# Substitutions in a minibinder for a Bacteroidales DUF3791 protein

The target was a DUF3791 domain-containing protein from Bacteroidales.

Target sequence: MMTLTQKKQEFAVFCIESVAARMGVTGAEIYAELYRLGAVEPLLFDSYEVLHTQSKERIVDEVMQVMREWKEREQHGRS

Starting minibinder: PSEEELREGLEIYRELKARIEELQELARSDPERAEEAEREIAELKARVIALFEELGMPEFAEAIRREEAQ

Structure prediction before any mutation:
């Protein structure tokens, strides 16, 4: 039986590997981008309770969408 | 981390997690062994924390620390 922290971490690893597979890149590249954006906790850990019950395809779509949104905000900088 | 470091590190993580889960079940089902199992669980969690720090994944290590301090 896993604790909530263990479940969140397993979910986060699943997300990283699944997004990497969808995009044709490595998991390390996905983790590095999430880390750079400051998204590991708010996107992967904090979304566990909402997202973990959804299909793999839906989860990957959501993670990729949020990554795009955060990256776009970063590229615009202060305006 | 490099892809090799991540892959190897996650393999170790999964092994440690599996042992932790086994001990958690033992602690729940066998009161005579619960204290002993909890000590081993704490040691294994410390190893997981060190692993994630070594991999450069501090958010993962911190989540475990936060749970332990609870």
């Amino acid at each position: 039986m896993m604790t909530l922290t263990q479940k969140k971490q397993e979910f986060a690893v699943f997300c990283i590997e699944s997004v990497a597979a969808r995009m044709g890149v490595t998991g390390a590249e996905i983790y590095a981008e999430l880390y750079r954006l400051g998204a590991v906790e708010p996107l992967l850990f904090d979304s566990y309770e909402v997202l973990h019950t959804q299909s793999k395809e839906r989860i990957v779509d959501e993670v990729m969408q949020v990554m795009r949104e955060w990256k776009e905000r970063e590229q615009h900088g202060r305006s | 981390p490099s892809e090799e470091e991540l892959r190897e590190g996650l393999e170790i993580y999964r092994e440690l997690k599996a042992r932790i889960e086994e001990l958690q079940e033992l602690a729940r089902s066998d009161p005579e062994r619960a204290e002993e199992a909890e000590r081993e669980i704490a040691e294994l969690k410390a190893r997981v924390i060190a692993l994630f720090e070594e991999l450069g994944m501090p958010e993962f290590a911190e989540a475990i620390r936060r749970e332990e301090a609870q």

The structures here were computed, not measured, so every effect on binding is a prediction.

1. The mutant p.Ile64Tyr ranked far worse than the starting design. In the binder's third helix, Ile64 had rested against target Gln9, but with tyrosine there the binder could not be placed reliably on the target. The larger ring may have been too bulky for the space.

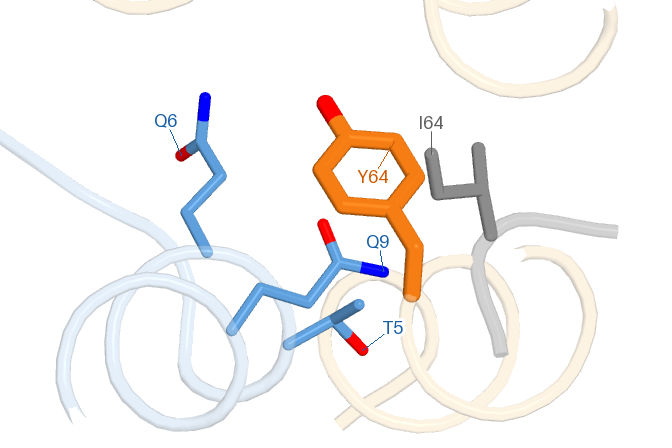
Close-up of p.Ile64Tyr overlaid on the earlier design's pose, with the old side chain in gray, the new one in orange and target Thr5, Gln6 and Gln9 in blue. Each close-up shows one of several predicted models, with close polar atoms joined by dashes; only those that persist from model to model count as bonds in the text.

2. With p.Ala63Gln, the ranking stayed about level. Binder Ala63, in helix 3, had only grazed target Thr5, Gln9 and Phe45, whereas glutamine lay against Thr5 and Phe45 and hydrogen-bonded to Gln9. The cost of immobilizing a flexible polar side chain may have offset those contacts, and alanine stayed.

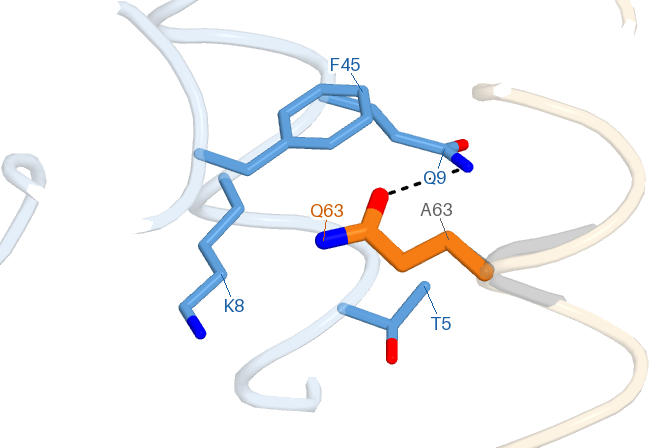
The p.Ala63Gln site beside target Thr5, Lys8, Gln9 and Phe45.

3. The charge reversal p.Glu3Lys scored far below the starting design. Near the beginning of binder helix 1, Glu3 had contacted target Thr26 and hydrogen-bonded to the backbone of target Ala28. The mutant had no dependable docking position. Lysine cannot accept a hydrogen bond as glutamate does, and a positive charge is less suited to a helix's first turn, so either effect could have contributed.

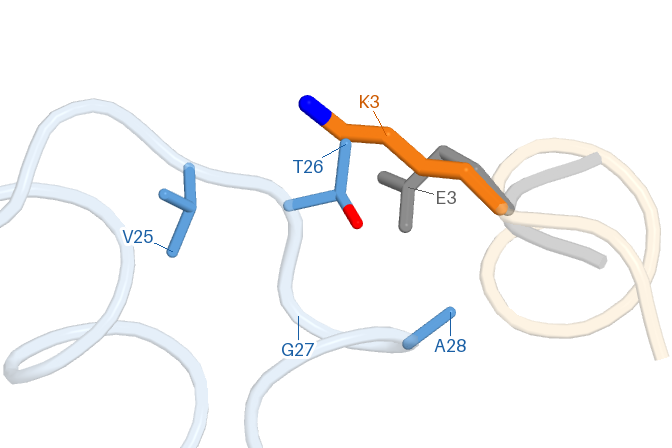
Overlay of p.Glu3Lys on the earlier pose, with target Val25, Thr26, Gly27 and Ala28.

4. The substitution p.Gly56Met was computed to be highly unfavorable. Binder Gly56, in the loop before helix 3, had only brushed target Tyr31, so its contacts did not explain why the mutant's placement became uncertain. The loop may need a backbone shape that glycine adopts more easily.

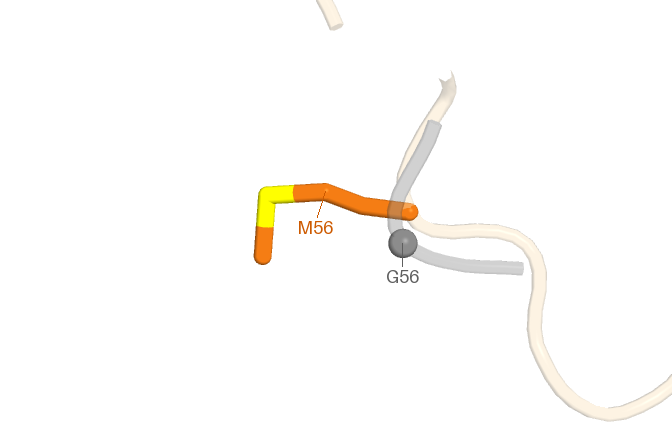
Close-up of p.Gly56Met, with no target residue near enough to be drawn.

5. The modelled interface deteriorated sharply with p.Glu59Met. Binder Glu59, in the first turn of helix 3, had hydrogen-bonded to target Tyr31 and leaned on target Tyr35 and Val40. Methionine yielded no trustworthy complex. It lacks glutamate's polar tip and may also have been a poorer residue for starting the helix.

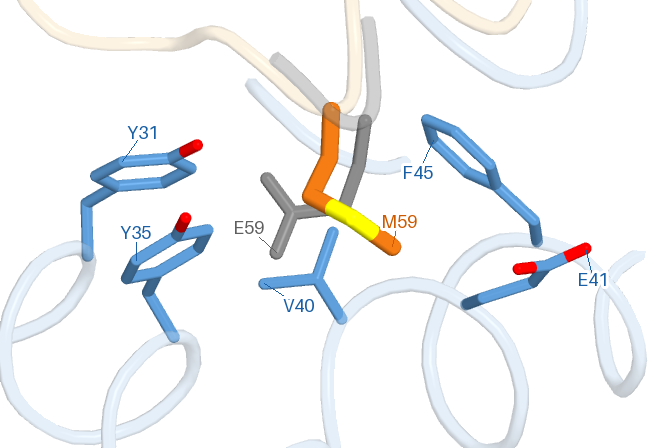
The p.Glu59Met site among target Tyr31, Tyr35, Val40, Glu41 and Phe45.

6. The mutant p.Glu3Leu ranked far worse than the starting design. Where glutamate had met target Thr26 and the Ala28 backbone, leucine left the binder's position unresolved. Since hydrophobic and positive replacements fared alike, the likelier cause was the loss of something glutamate supplied, such as its negative charge or its hydrogen bond.

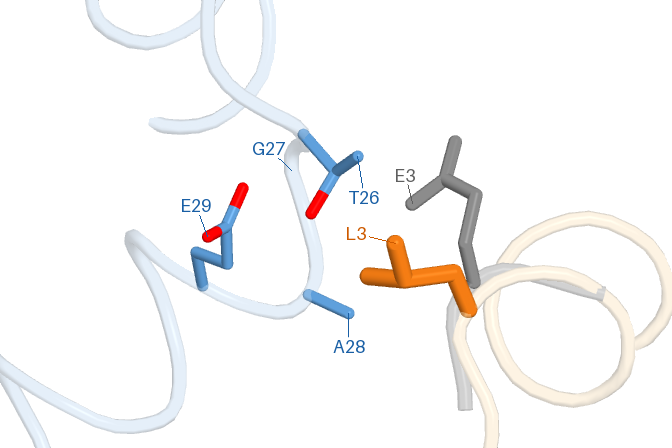
Overlay of p.Glu3Leu on the earlier pose, with target Thr26, Gly27, Ala28 and Glu29.

7. With p.Phe60Leu, the binder scored far below the starting design. Phe60, in binder helix 3, had nestled among target Gln9, Ala12, Tyr31, Val40 and Phe45, with its backbone hydrogen-bonded to Gln9. The mutant could not be docked with confidence. Leucine is also hydrophobic, which suggested that this pocket needed the size and flat face of an aromatic ring.

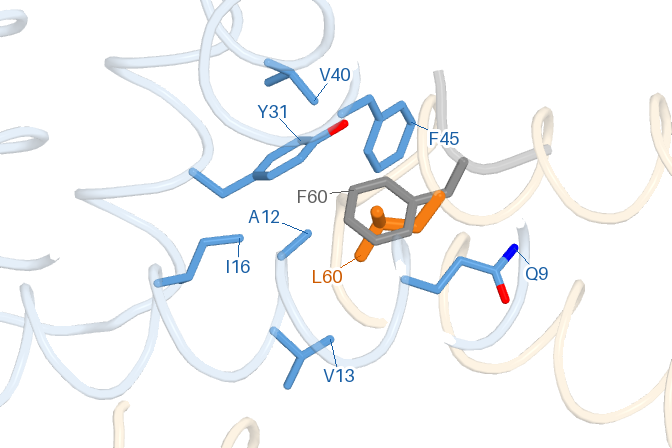
The p.Phe60Leu site with target Gln9, Ala12, Val13, Ile16, Tyr31, Val40 and Phe45.

8. The substitution p.Lys17Asn ranked better and gave the best design so far. In binder helix 1, lysine had made glancing contact with target Met2 and Glu10, and asparagine sat just as lightly against target Gln6 and Glu10. These contacts did not explain the gain, though a shorter polar side chain may have been easier to accommodate.

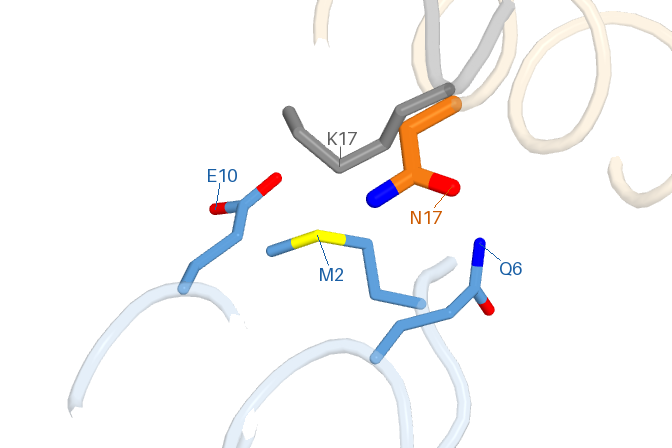
Close-up of p.Lys17Asn near target Met2, Gln6 and Glu10.

9. The modelled interface improved with p.Leu6Phe, which was carried forward alongside Asn17. In binder helix 1, phenylalanine kept leucine's contacts with target Gly27 and Ala28 and also reached target Tyr31. A broad ring plausibly suited the surface left open by those small residues. Elsewhere, binder Pro1 lost contact with target Tyr31, while binder Tyr13 settled against target Val13 and hydrogen-bonded to the backbone of target Glu10.

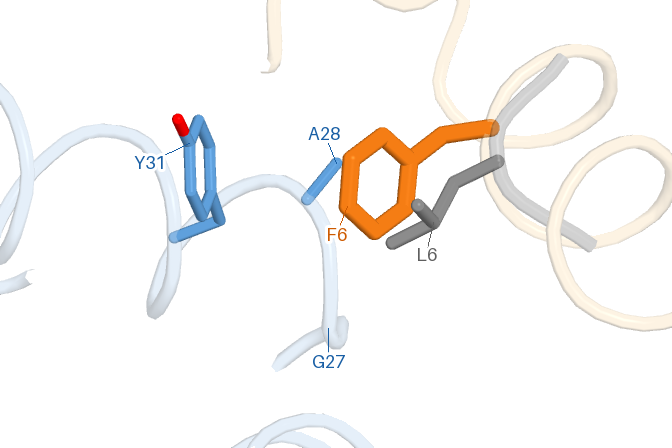
The p.Leu6Phe site beside target Gly27, Ala28 and Tyr31.

10. The mutant p.Ala63Met scored below the best design so far. Methionine pressed against target Thr5, Lys8, Gln9 and Phe45, a surface that alanine had scarcely reached. Binder Tyr13 gained contact with target Gln9, but binder Pro58 parted from target Tyr35, so the longer side chain may have nudged helix 3 aside. As with glutamine here, extra contact brought no predicted benefit.

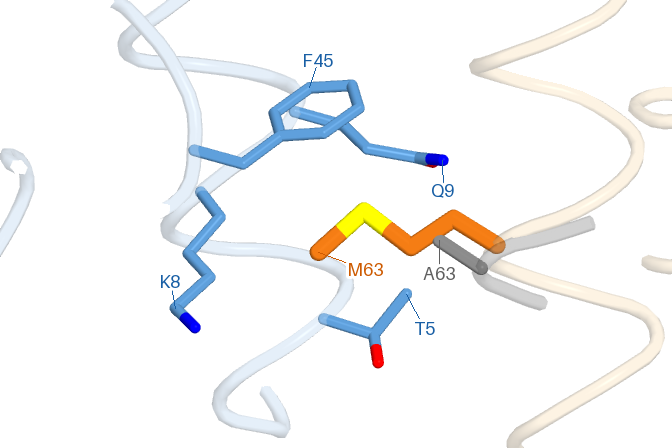
Close-up of p.Ala63Met with target Thr5, Lys8, Gln9 and Phe45.

11. The substitution p.Glu67His was computed to be strongly unfavorable. Near the end of binder helix 3, Glu67 had lain against target Thr3 and Thr5 and hydrogen-bonded to both, whereas histidine kept only the packing with Thr5. Farther away, binder Phe6 and Pro58 lost touch with target Tyr31 and Tyr35, respectively, and binder Glu59 lost its hydrogen bond to Tyr31. A carboxylate is a good partner for threonines and may have helped hold the whole binder in position.

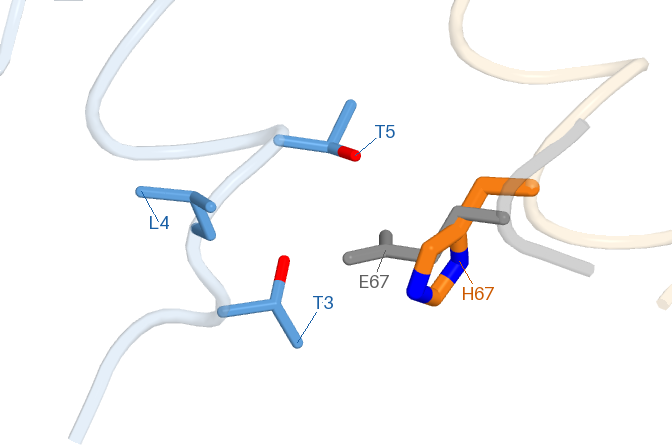
The p.Glu67His site next to target Thr3, Leu4 and Thr5.

12. With p.Leu10Val, the design ranked worse. Leu10, in binder helix 1, had spanned target Val13 and Glu17, but valine reached only Val13. Binder Phe6 traded target Tyr31 for Ile16, and binder Tyr13 picked up target Gln9. Valine's shorter reach and weaker preference for helices may have changed how helix 1 was seated.

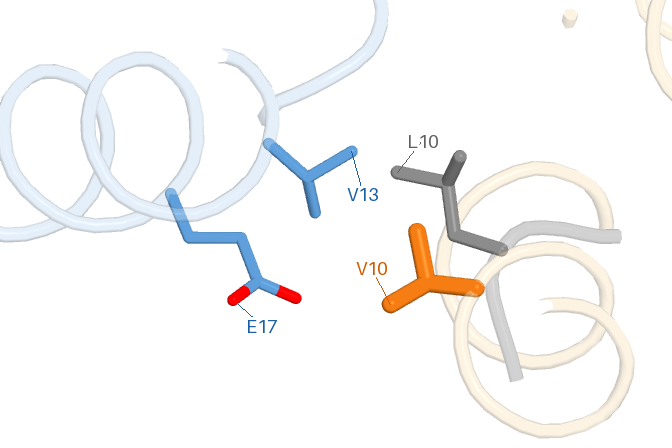
Close-up of p.Leu10Val with target Val13 and Glu17.

13. The double mutant p.Tyr13Phe + p.Glu59Pro scored above the best design so far, and both substitutions were kept. In helix 1, binder Phe13 gave up tyrosine's hydrogen bond to the target Glu10 backbone and lay across target Gln9, Glu10 and Val13. Binder Pro59 stayed against target Tyr35 and Val40, without glutamate's hydrogen bond to Tyr31 or its contact with Glu41. Binder Asn17 and Glu21 also gained packing with target Gln6 and Met1, respectively. Proline often suits a helix's first turn and may have relieved repulsion from target Glu41, but neither substitution was tested alone, so the credit could not be assigned.

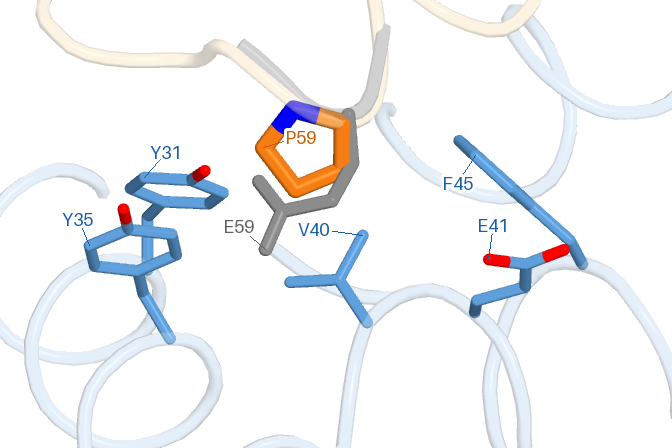
The p.Glu59Pro site among target Tyr31, Tyr35, Val40, Glu41 and Phe45.

14. With p.Gln24Phe + p.Phe52Tyr, the modelled interface deteriorated markedly. Gln24, in binder helix 1, had hydrogen-bonded to target Gln6, while phenylalanine only skimmed target Met1, Thr3 and Gln6. In binder helix 2, Tyr52 turned a faint contact with target Gln9 into packing and a hydrogen bond. Binder Asn17 lost its packing with target Gln6, and binder Phe6 reached target Ile16. Disrupted polar contacts around Gln6 were a plausible cause, although the new tyrosine hydroxyl could also have been responsible.

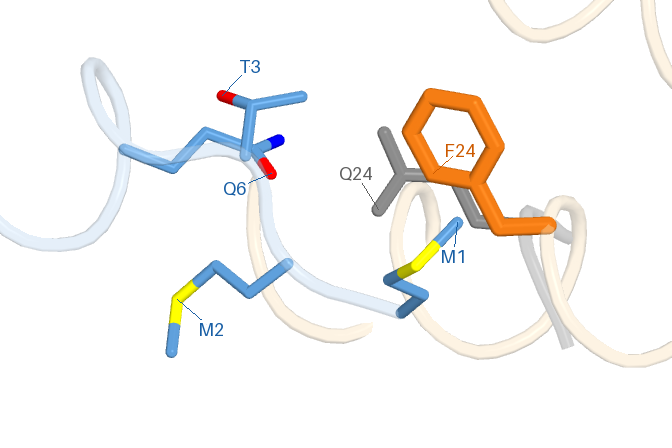
Close-up of p.Gln24Phe near target Met1, Met2, Thr3 and Gln6.

15. The mutant p.Leu10Lys ranked far worse than the best design so far. Lysine kept leucine's contact with target Val13 and formed a salt bridge with target Glu17, but binder Arg14 lost its own bridge to that glutamate. Binder Phe6 and Phe13 also came away from target Tyr31 and Val13, respectively. The new charge appeared to displace an existing ion pair while unsettling the hydrophobic packing around it.

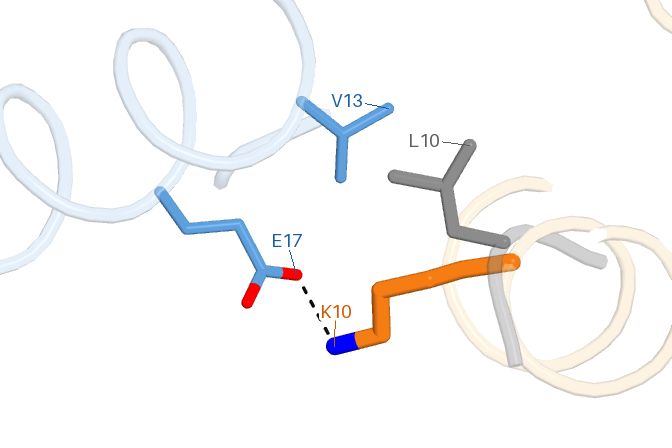
The p.Leu10Lys site beside target Val13 and Glu17.

16. The pair p.Phe6Thr + p.Phe60Ser was computed to be very unfavorable. Binder Phe6 had covered target Gly27, Ala28 and Tyr31, and binder Phe60 had filled the pocket between target Gln9, Ala12, Tyr31, Val40 and Phe45. With small polar residues replacing both rings, no reliable arrangement emerged. Given the earlier leucine result, losing Phe60 might have been enough, and the effect of Thr6 remained unknown.

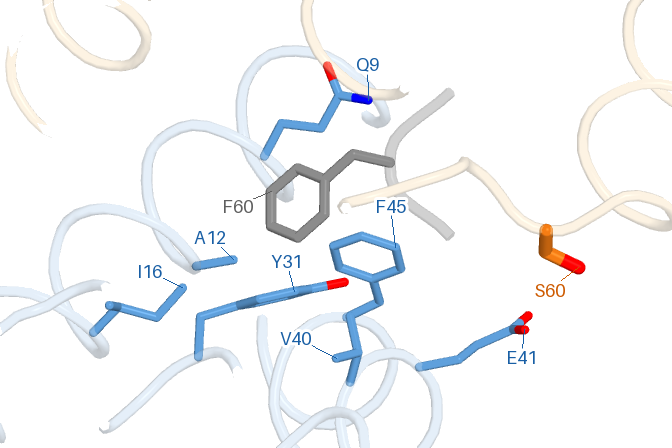
Overlay of p.Phe60Ser on the earlier pose, with target Gln9, Ala12, Ile16, Tyr31, Val40, Glu41 and Phe45.

17. The double mutant p.Phe13Val + p.Gly56Glu scored far below the best design so far. Binder Phe13 had covered target Gln9, Glu10 and Val13, but the valine replacing it made no lasting contact. In the binder's loop, Glu56 only grazed target Tyr31, as glycine had. Binder Asn17 also lost its hydrogen bonds to target Gln6 and Glu10. The missing ring, a strained loop or both could have caused the drop.

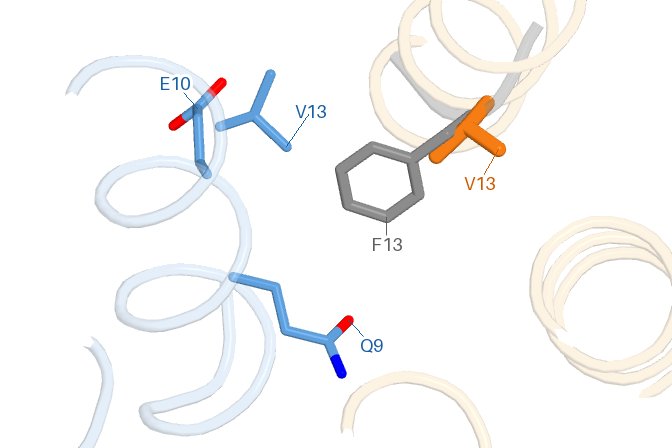
Close-up of binder p.Phe13Val with target Gln9, Glu10 and Val13.

The best design overall was mutant 13, which carried p.Leu6Phe + p.Tyr13Phe + p.Lys17Asn + p.Glu59Pro. It ranked far better than the starting design, and its interface was predicted with confidence.

Final sequence: PSEEEFREGLEIFRELNARIEELQELARSDPERAEEAEREIAELKARVIALFEELGMPPFAEAIRREEAQ

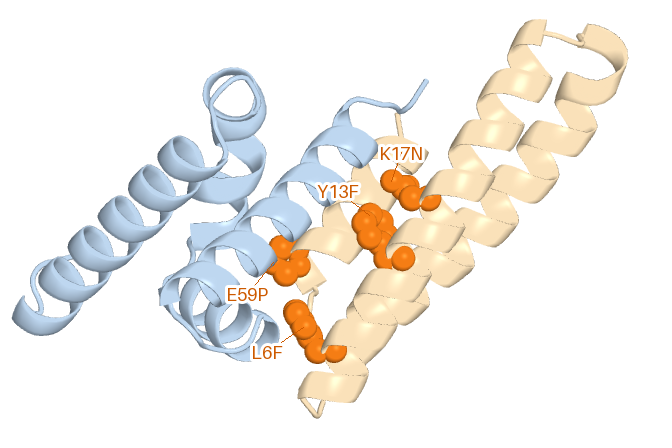
The whole final complex, with the target in pale blue, the binder in pale orange and the side chains that differ from the start as orange spheres.

Against this target, the predictions favored a hydrophobic center rich in aromatic rings. Binder Phe60 occupied the pocket lined by target Ala12, Tyr31, Val40 and Phe45, and binder Phe6 covered target Gly27, Ala28 and Tyr31. Binder Leu10 and Phe13 met target Val13, while binder Pro58 and Pro59 began helix 3 against target Tyr35, although Phe13 and Pro59 were supported only as a pair.

Around that center, the predictions favored polar side chains: glutamate at binder position 3 beside target Thr26, glutamate at 67 beside target Thr3 and Thr5, and asparagine over lysine at 17, near target Gln6 and Glu10. The best model also kept binder Arg14 paired with target Glu17 and binder Gln24 hydrogen-bonded to target Gln6.

In the binder, the predictions argued against shrinking Phe60, replacing Glu3 or Glu67, shortening or charging Leu10, and placing tyrosine at 64 or methionine at 56, 59 or 63. A new contact was not enough to raise the ranking, and several mutants that gained one ranked worse while losing others elsewhere.